# Reviewing a minibinder interface with a fungal glutaredoxin-like protein

The target is a glutaredoxin-like protein from Sordariomycetes, possibly a single domain of it. Its site is a loop with a phenylalanine between two aspartates, bordered by helices, strands and other loops.

Target sequence: MFVTRRLLQACRITLFSRDTCGLCTQAKGVLSDVWDKRPFQYTEVDLAKPEFKHWKNLYDFDIPVIHISKSDTPEEDINKVGKAIKLMHRFTTEQVEAKMDQVEGV

Starting design, an 88-residue helical minibinder: GVKNIIRRAKRLLRSALKRLKKQKYSEYTPYNIAVVEENLAILDELEKSDSPTIRMELIAVLIELMEVLQSNEEVSKALTNMYKEAMQ

Modelled complex:
Amino acid sequence: MFVTRRLLQACRITLFSRDTCGLCTQAKGVLSDVWDKRPFQYTEVDLAKPEFKHWKNLYDFDIPVIHISKSDTPEEDINKVGKAIKLMHRFTTEQVEAKMDQVEGV
Amino acid sequence: GVKNIIRRAKRLLRSALKRLKKQKYSEYTPYNIAVVEENLAILDELEKSDSPTIRMELIAVLIELMEVLQSNEEVSKALTNMYKEAMQ
């Protein structure tokens, strides 16, 4: 049995999106392709939900947005978004992998 | 008519612009603001125009705005409705 599970837990990717969003559907496809190659912890923030109104106010002109972080990082903090490693709008598998490399320190 | 659609588009863009100027942490905010402001200026001139191509010029503006602002559901839906009206 190989110990590749540590790499699987290295990154968390948080997707800020809404269901009726064509670019968001494309982004999910990109993330699926990356996951097949480099699994990561995945979480979604649905901007349609009232509890995420502060994220909607920040990102609803820019979705899809992803934050890439180490998987053991505390929950998303809107006051620290300036330092978040992120991609917005349209991004490729290569761009996602590059940000994952940055987070992992490689 | 066409000029009524122009006025509605201007109102929508002014509202969107107010919201965009409140966003502090988006890399795309300066770009979105620039496109909205440019198209507001175009719509201002179009509203004053007697151009026989005014409908087609309005349609071109609406198409660009739908592309740039597609991430925002409320704005995108309003622009799409105006586009459909302009095509009639």

All structures and effects described here are computed predictions, and binding has not been measured. Each variant is built on the working design, the best so far, and compared with it. Residues belong to the binder unless labelled as the target's.

## Around the target's Phe61 loop

The first variant combines p.Lys10Arg in helix 1 with p.Asn32Arg in helix 2. Lys10 has no lasting target contact, while Asn32 grazes target Phe61 and Asp62. The pair is predicted to weaken binding. The binder cannot be placed reliably, so the contacts offer no explanation.

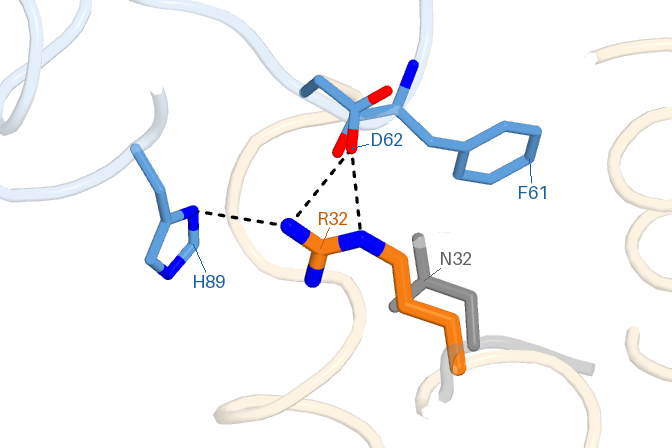
The p.Asn32Arg substitution beside target Phe61, Asp62 and His89, with the old side chain gray, the new one orange and target residues blue. Only one of the repeated predictions is pictured each time, with dashes for its possible hydrogen bonds; only those that persist from model to model count as bonds in the text.

In the loop after helix 3, p.Gln70Lys replaces a glutamine resting against target Leu23. Predicted affinity decreases. The pose becomes uncertain, perhaps because a charge is a poor neighbour for leucine.

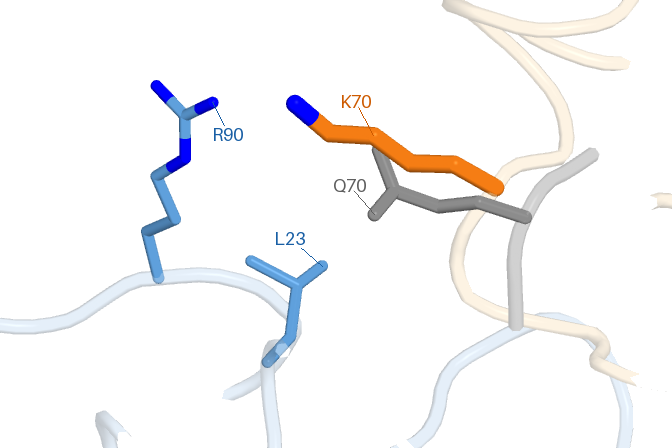
The p.Gln70Lys substitution with target Leu23 and Arg90.

Next, p.Ala16Val alters a helix 1 residue lying against target Phe61, while p.Asn32Arg alters the light contact with target Phe61 and Asp62. The predicted effect is negative. No dependable pose emerges; the branched valine may crowd the ring.

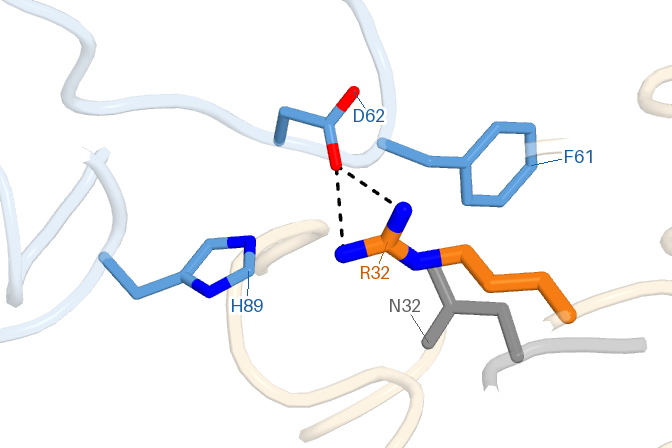
The p.Asn32Arg substitution near target Phe61, Asp62 and His89.

Another variant pairs p.Ala16Val, beside target Phe61, with p.Val61Ile, at a helix 3 position without steady target contact. It is expected to be a weaker binder. Its placement is unresolved, and crowding is again plausible.

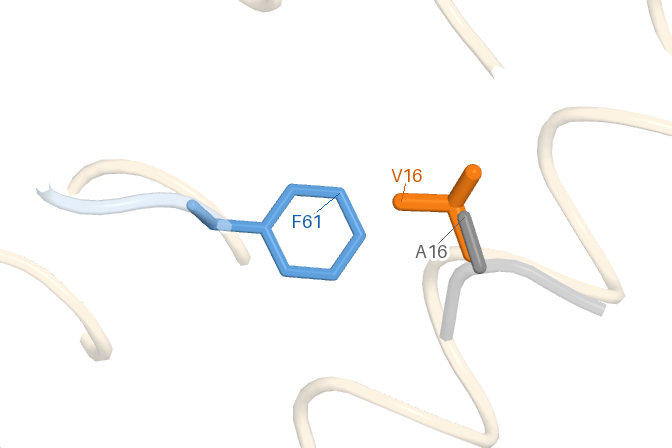
The p.Ala16Val substitution with target Phe61.

Combining p.Lys10Arg and p.Ala16Val changes the noncontacting lysine and the alanine against target Phe61. Predicted affinity falls. The pose is again doubtful, and suspicion rests on the recurring Val16, although it is not tested alone.

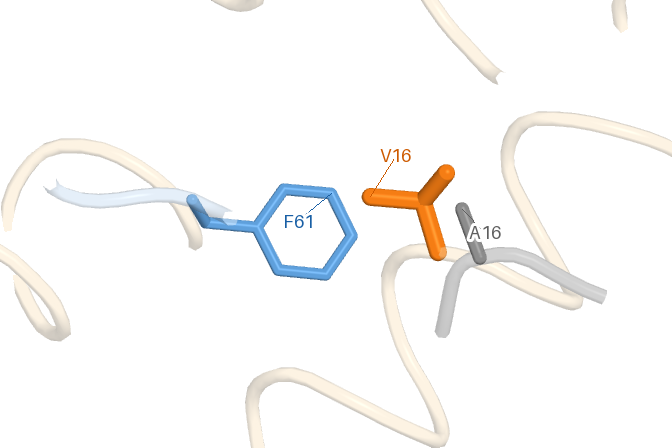
Target Phe61 beside the p.Ala16Val substitution.

With p.Val61Ile and p.Asn72Ser, the noncontacting valine changes alongside a loop asparagine that touches target Phe61 and hydrogen-bonds to target Asp60 through backbone and side chain. This is predicted to weaken binding. No clear arrangement results; the shorter serine may fit this loop less well.

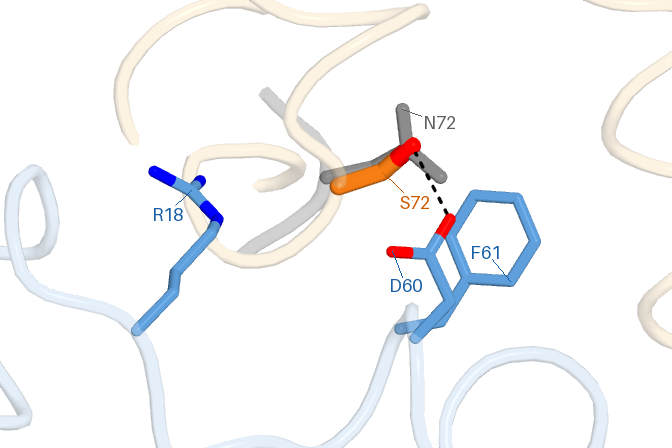
The p.Asn72Ser substitution with target Arg18, Asp60 and Phe61.

The substitutions p.Ser71Met and p.Glu73Gln flank that asparagine. Ser71 nestles against target Phe61, Asp62 and Ile63, hydrogen-bonding to the Ile63 backbone and, through its own backbone, to target Arg18. Glu73, in helix 4, touches target Arg18 and hydrogen-bonds to target Thr20. The predicted effect is negative. The binder's position is uncertain; methionine may be too bulky, or the lost charge may matter.

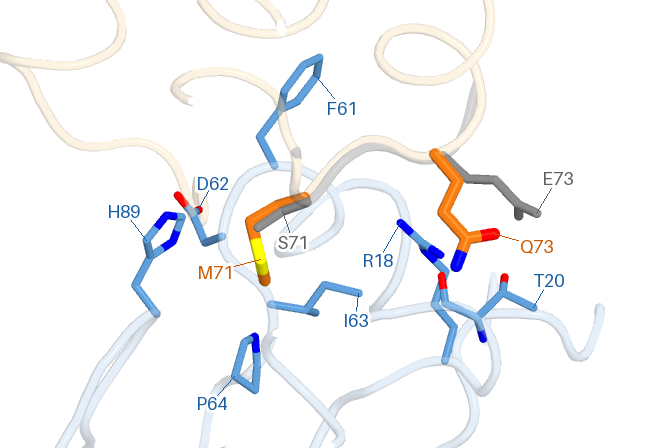
The p.Ser71Met and p.Glu73Gln substitutions, overlaid on the earlier pose, with target Arg18, Thr20, Phe61 and Ile63.

## The loop after helix 1 and its neighbours

One variant joins p.Gln23Asn to p.Val61Ile. Gln23, in the loop, hydrogen-bonds to the backbone of target Leu58 and leans on target Phe61, whereas Val61 has no steady target partner. Predicted affinity increases greatly, and this becomes the working design. Asn23 keeps the backbone bond but leaves the ring, and Ile61 stays off the target. Tyr28 gains a hydrogen bond to target His89, and Asn32 bonds to target Asp62 and the Phe61 backbone. The shorter amide may let helix 2 settle better, though neither substitution is isolated.

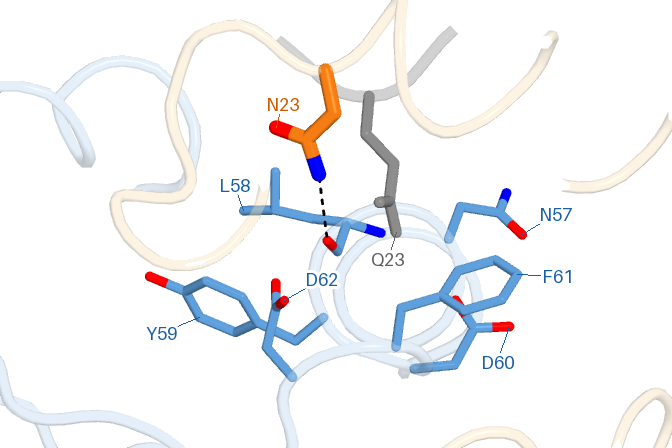
The p.Gln23Asn substitution with target residues Asn57 through Asp62.

The pair p.Tyr25Thr and p.Glu67Trp replaces a loop tyrosine covering target Leu58, Val81 and Gly82, and a helix 3 glutamate salt-bridged to target Arg90. The variant is expected to be a much weaker binder. It has no reliable pose, and losing either the aromatic cover or the charge pair could be responsible.

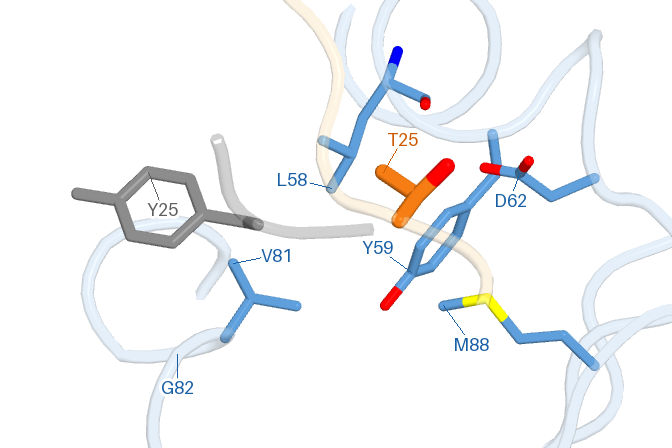
The p.Tyr25Thr substitution, overlaid on the earlier pose, with target Leu58, Val81 and Gly82.

Together, p.Asn23Lys and p.Asn72Ser change the asparagines bonded to the target's Leu58 backbone and Asp60, respectively. Predicted affinity decreases. Lys23 bonds to the backbones of target Leu58 and Asp60 and forms a salt bridge with target Asp62, but Ser72 loses the backbone pairing with Asp60. Although Glu73 gains a salt bridge to target Lys56, hydrogen bonds from Arg19, Tyr28 and Asn32 disappear. The new charge pairs apparently do not repay these losses.

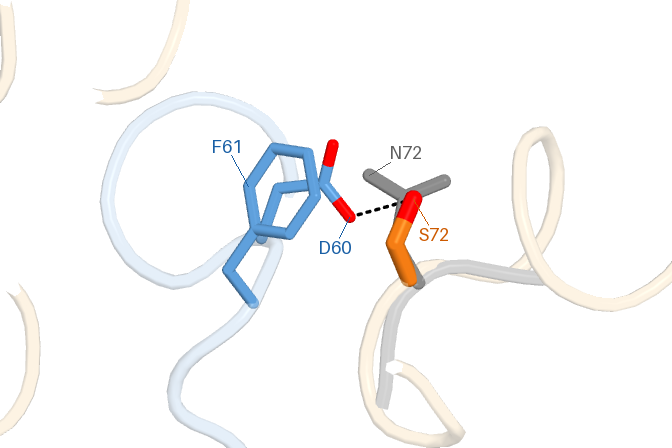
The p.Asn72Ser substitution with target Asp60 and Phe61.

The substitutions p.Asn23Leu and p.Tyr28Phe replace the amide bonded to the target's Leu58 backbone and a helix 2 tyrosine that lies against target Met88 and His89, hydrogen-bonding to the latter. The predicted effect is strongly negative. Placement becomes unreliable, plausibly because neither new side chain can form those hydrogen bonds.

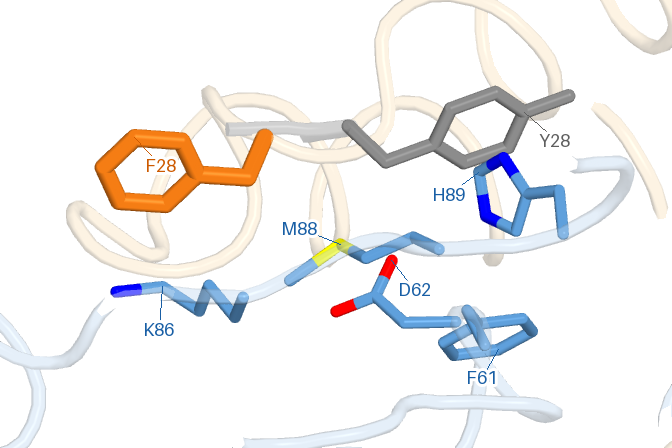
The p.Tyr28Phe substitution with target Lys86, Met88 and His89.

In helix 2, p.Thr29Ala trims a residue that only brushes target Asp62. It is predicted to strengthen binding and joins the working design. Ala29 makes the same faint contact, while Asn32 loses its hydrogen bonds to the target, so contacts do not explain the gain. Alanine's greater preference for helices might.

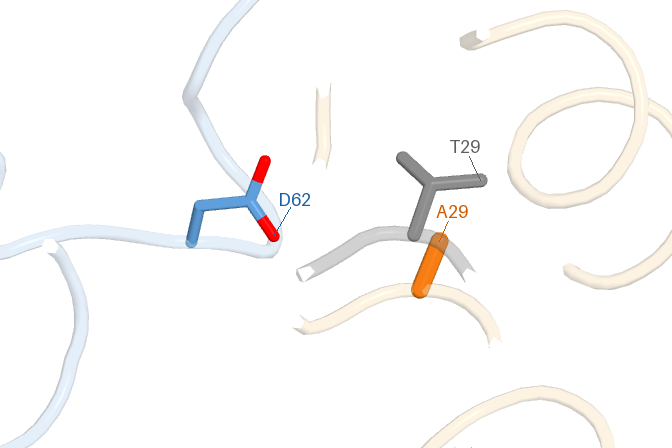
The p.Thr29Ala substitution beside target Asp62.

On its own, p.Asn23Lys replaces the amide bonded to the backbone of target Leu58. A weaker binder is expected. Lysine bonds to the backbones of target Asn57 and Leu58 and pairs with target Asp60, but Tyr25 comes away from target Leu58 and Asn72 no longer rests against Asp60. The long side chain seems to gain polar contacts at its neighbours' expense.

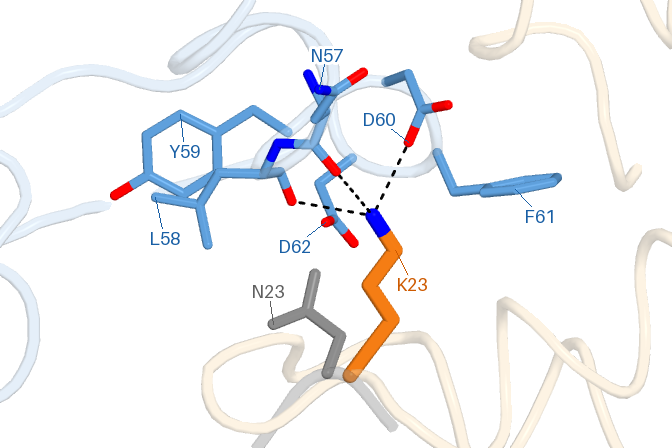
The p.Asn23Lys substitution with target Asn57, Leu58 and Asp60.

## The side chains facing target Asp60, Phe61 and Asp62

In the variant with p.Asn32Arg and p.Leu69Met, both old residues meet target Phe61, Asn32 lightly and Leu69 more fully from helix 3. Predicted affinity increases, and both substitutions are carried forward. Met69 stays against the ring, while Arg32 forms a salt bridge with target Asp62 and hydrogen-bonds to target His89 and the Phe61 backbone. This network is a plausible cause, but methionine may contribute. Arg32 also appears in earlier variants predicted to be weaker, so its value may depend on its surroundings.

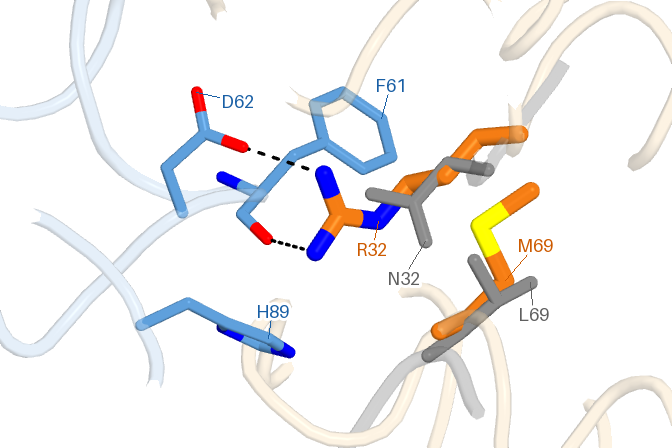
The p.Asn32Arg and p.Leu69Met substitutions with target Phe61, Asp62 and His89.

The pair p.Asn23Gln and p.Tyr25Met changes the amide bonded to the target's Leu58 backbone and the ring over target Leu58, Val81 and Gly82. It is predicted to weaken binding greatly. No trustworthy pose remains, consistent with this loop needing a short amide, a broad ring, or both.

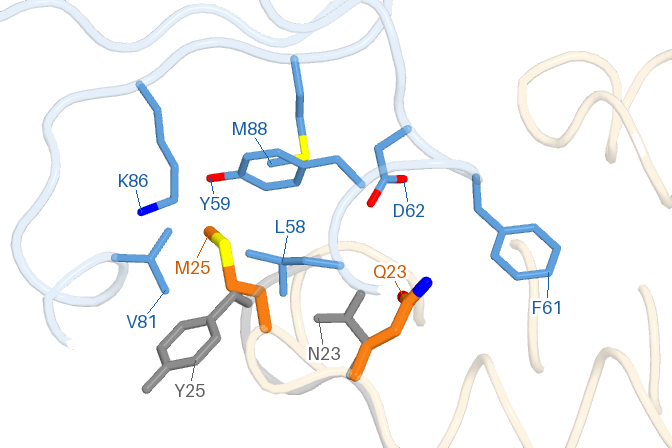
The p.Tyr25Met and p.Asn23Gln substitutions, overlaid on the earlier pose, with target Leu58, Phe61 and Val81.

The single substitution p.Ala16Tyr enlarges the alanine against target Phe61. Predicted affinity drops sharply. The binder has no settled position, which suggests there is little spare room beside the target's ring.

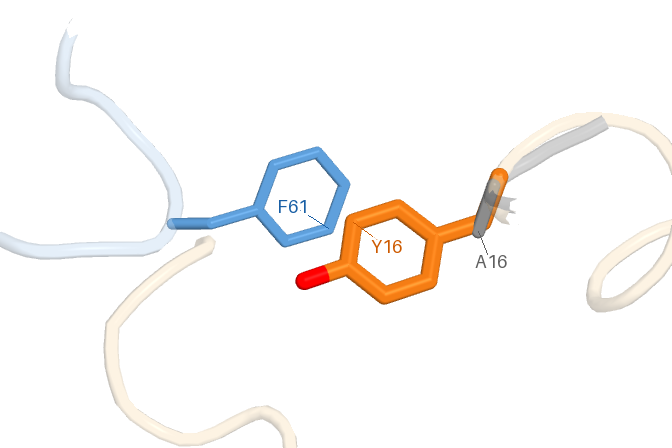
The p.Ala16Tyr substitution, overlaid on the earlier pose, with target Phe61.

Next come p.Arg19Glu and p.Gln70Ser. From helix 1, Arg19 forms a salt bridge with target Asp60, bonds to the target's Asn57 backbone and lies along target Phe61; Gln70 touches target Leu23. The predicted effect is strongly negative. The pose is uncertain, and repulsion between Glu19 and target Asp60 is a likely factor, though serine may share the blame.

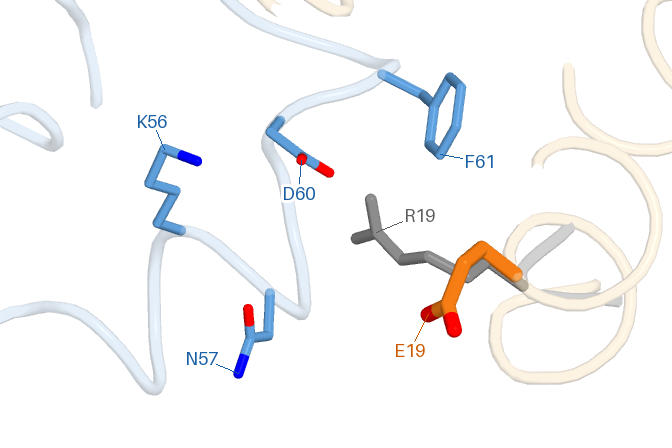
The p.Arg19Glu substitution, overlaid on the earlier pose, with target Lys56, Asn57, Asp60 and Phe61.

Combining p.Ala16Val with p.Arg32Met changes the alanine beside target Phe61 and the arginine linking that residue's backbone with target Asp62 and His89. A much weaker binder is expected. Both new residues touch target Phe61, but the arginine's polar network is gone, and Tyr28 leaves target Met88 while gaining a hydrogen bond to target His89. Lost charge pairing and crowding could both contribute.

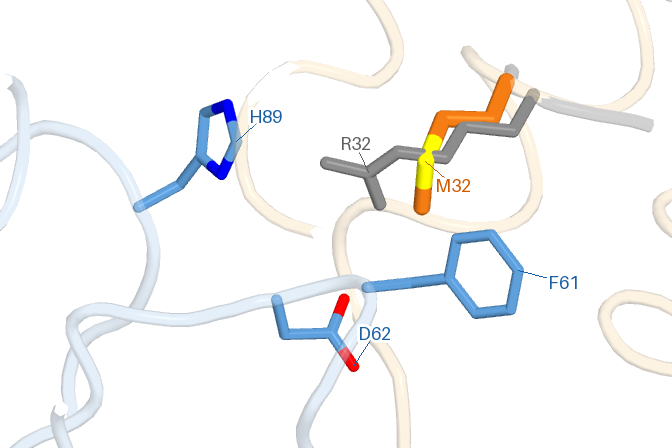
The p.Arg32Met substitution with target Phe61, Asp62 and His89.

The substitutions p.Arg19Lys and p.Ser71Ala replace the arginine engaging target Asn57, Asp60 and Phe61, and the serine now hydrogen-bonded to target His89 as well as the Ile63 backbone. Predicted affinity decreases steeply. Lys19 retains only the contact with target Phe61, which Arg32 now also lies against. Ala71 still touches target Phe61 and Ile63 and keeps its backbone bond to target Arg18, but the hydroxyl's bonds are gone. Nonpolar contact apparently cannot replace the polar links lost across these positions.

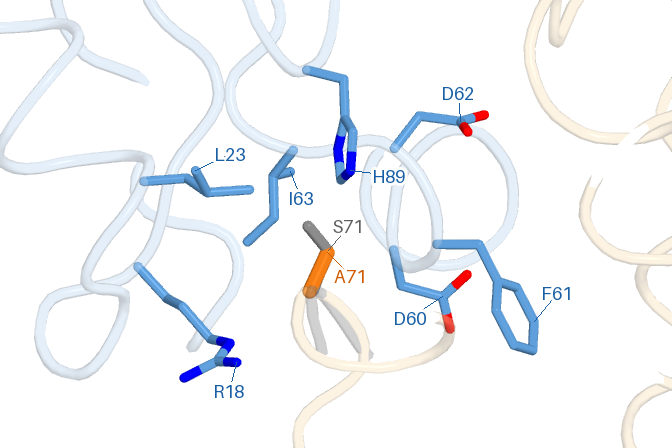
The p.Ser71Ala substitution with target Arg18, Phe61, Ile63 and His89.

## The whole interface

The best design carries p.Gln23Asn, p.Thr29Ala, p.Asn32Arg, p.Val61Ile and p.Leu69Met. It is expected to be a much stronger binder than the starting design, and its interface is modelled with confidence.

Final sequence: GVKNIIRRAKRLLRSALKRLKKNKYSEYAPYRIAVVEENLAILDELEKSDSPTIRMELIAILIELMEVMQSNEEVSKALTNMYKEAMQ

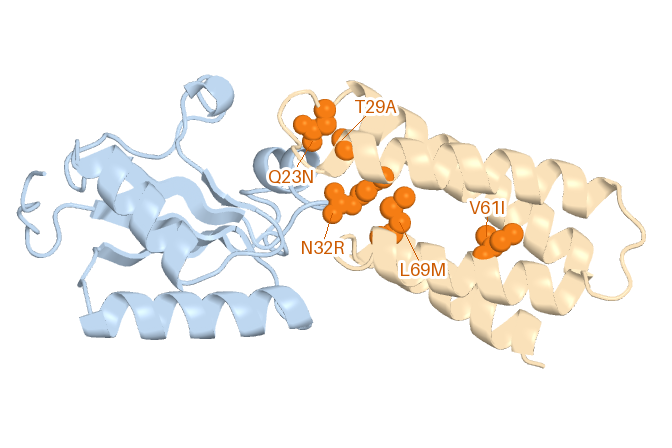
The final complex, with the target pale blue, the binder pale orange and side chains that differ from the start as orange spheres.

The predictions favor enclosing target Phe61 with a small Ala16, the nonpolar Leu20, Met69 and Val75, and the long side chain of Arg19. They favor arginines at 19 and 32, which pair with target Asp60 and Asp62 while also bonding to the target's backbone. Short polar residues suit the loops, where Asn23, Ser71 and Asn72 engage target Leu58, Ile63 and Asp60, respectively. At the edges, the favored design keeps Tyr25 over target Leu58 and Val81, Tyr28 against target Met88 and His89, Glu67 opposite target Arg90, and alanine at 29.

Many of these preferences rest on paired substitutions. The clearest things to avoid, each tested alone, are tyrosine at 16 and lysine at 23 or 70. More tentatively, the predictions disfavor valine at 16, an acid facing target Asp60, removal of the ring at 25, and nonpolar replacements for the side chains that hydrogen-bond around the target's loop.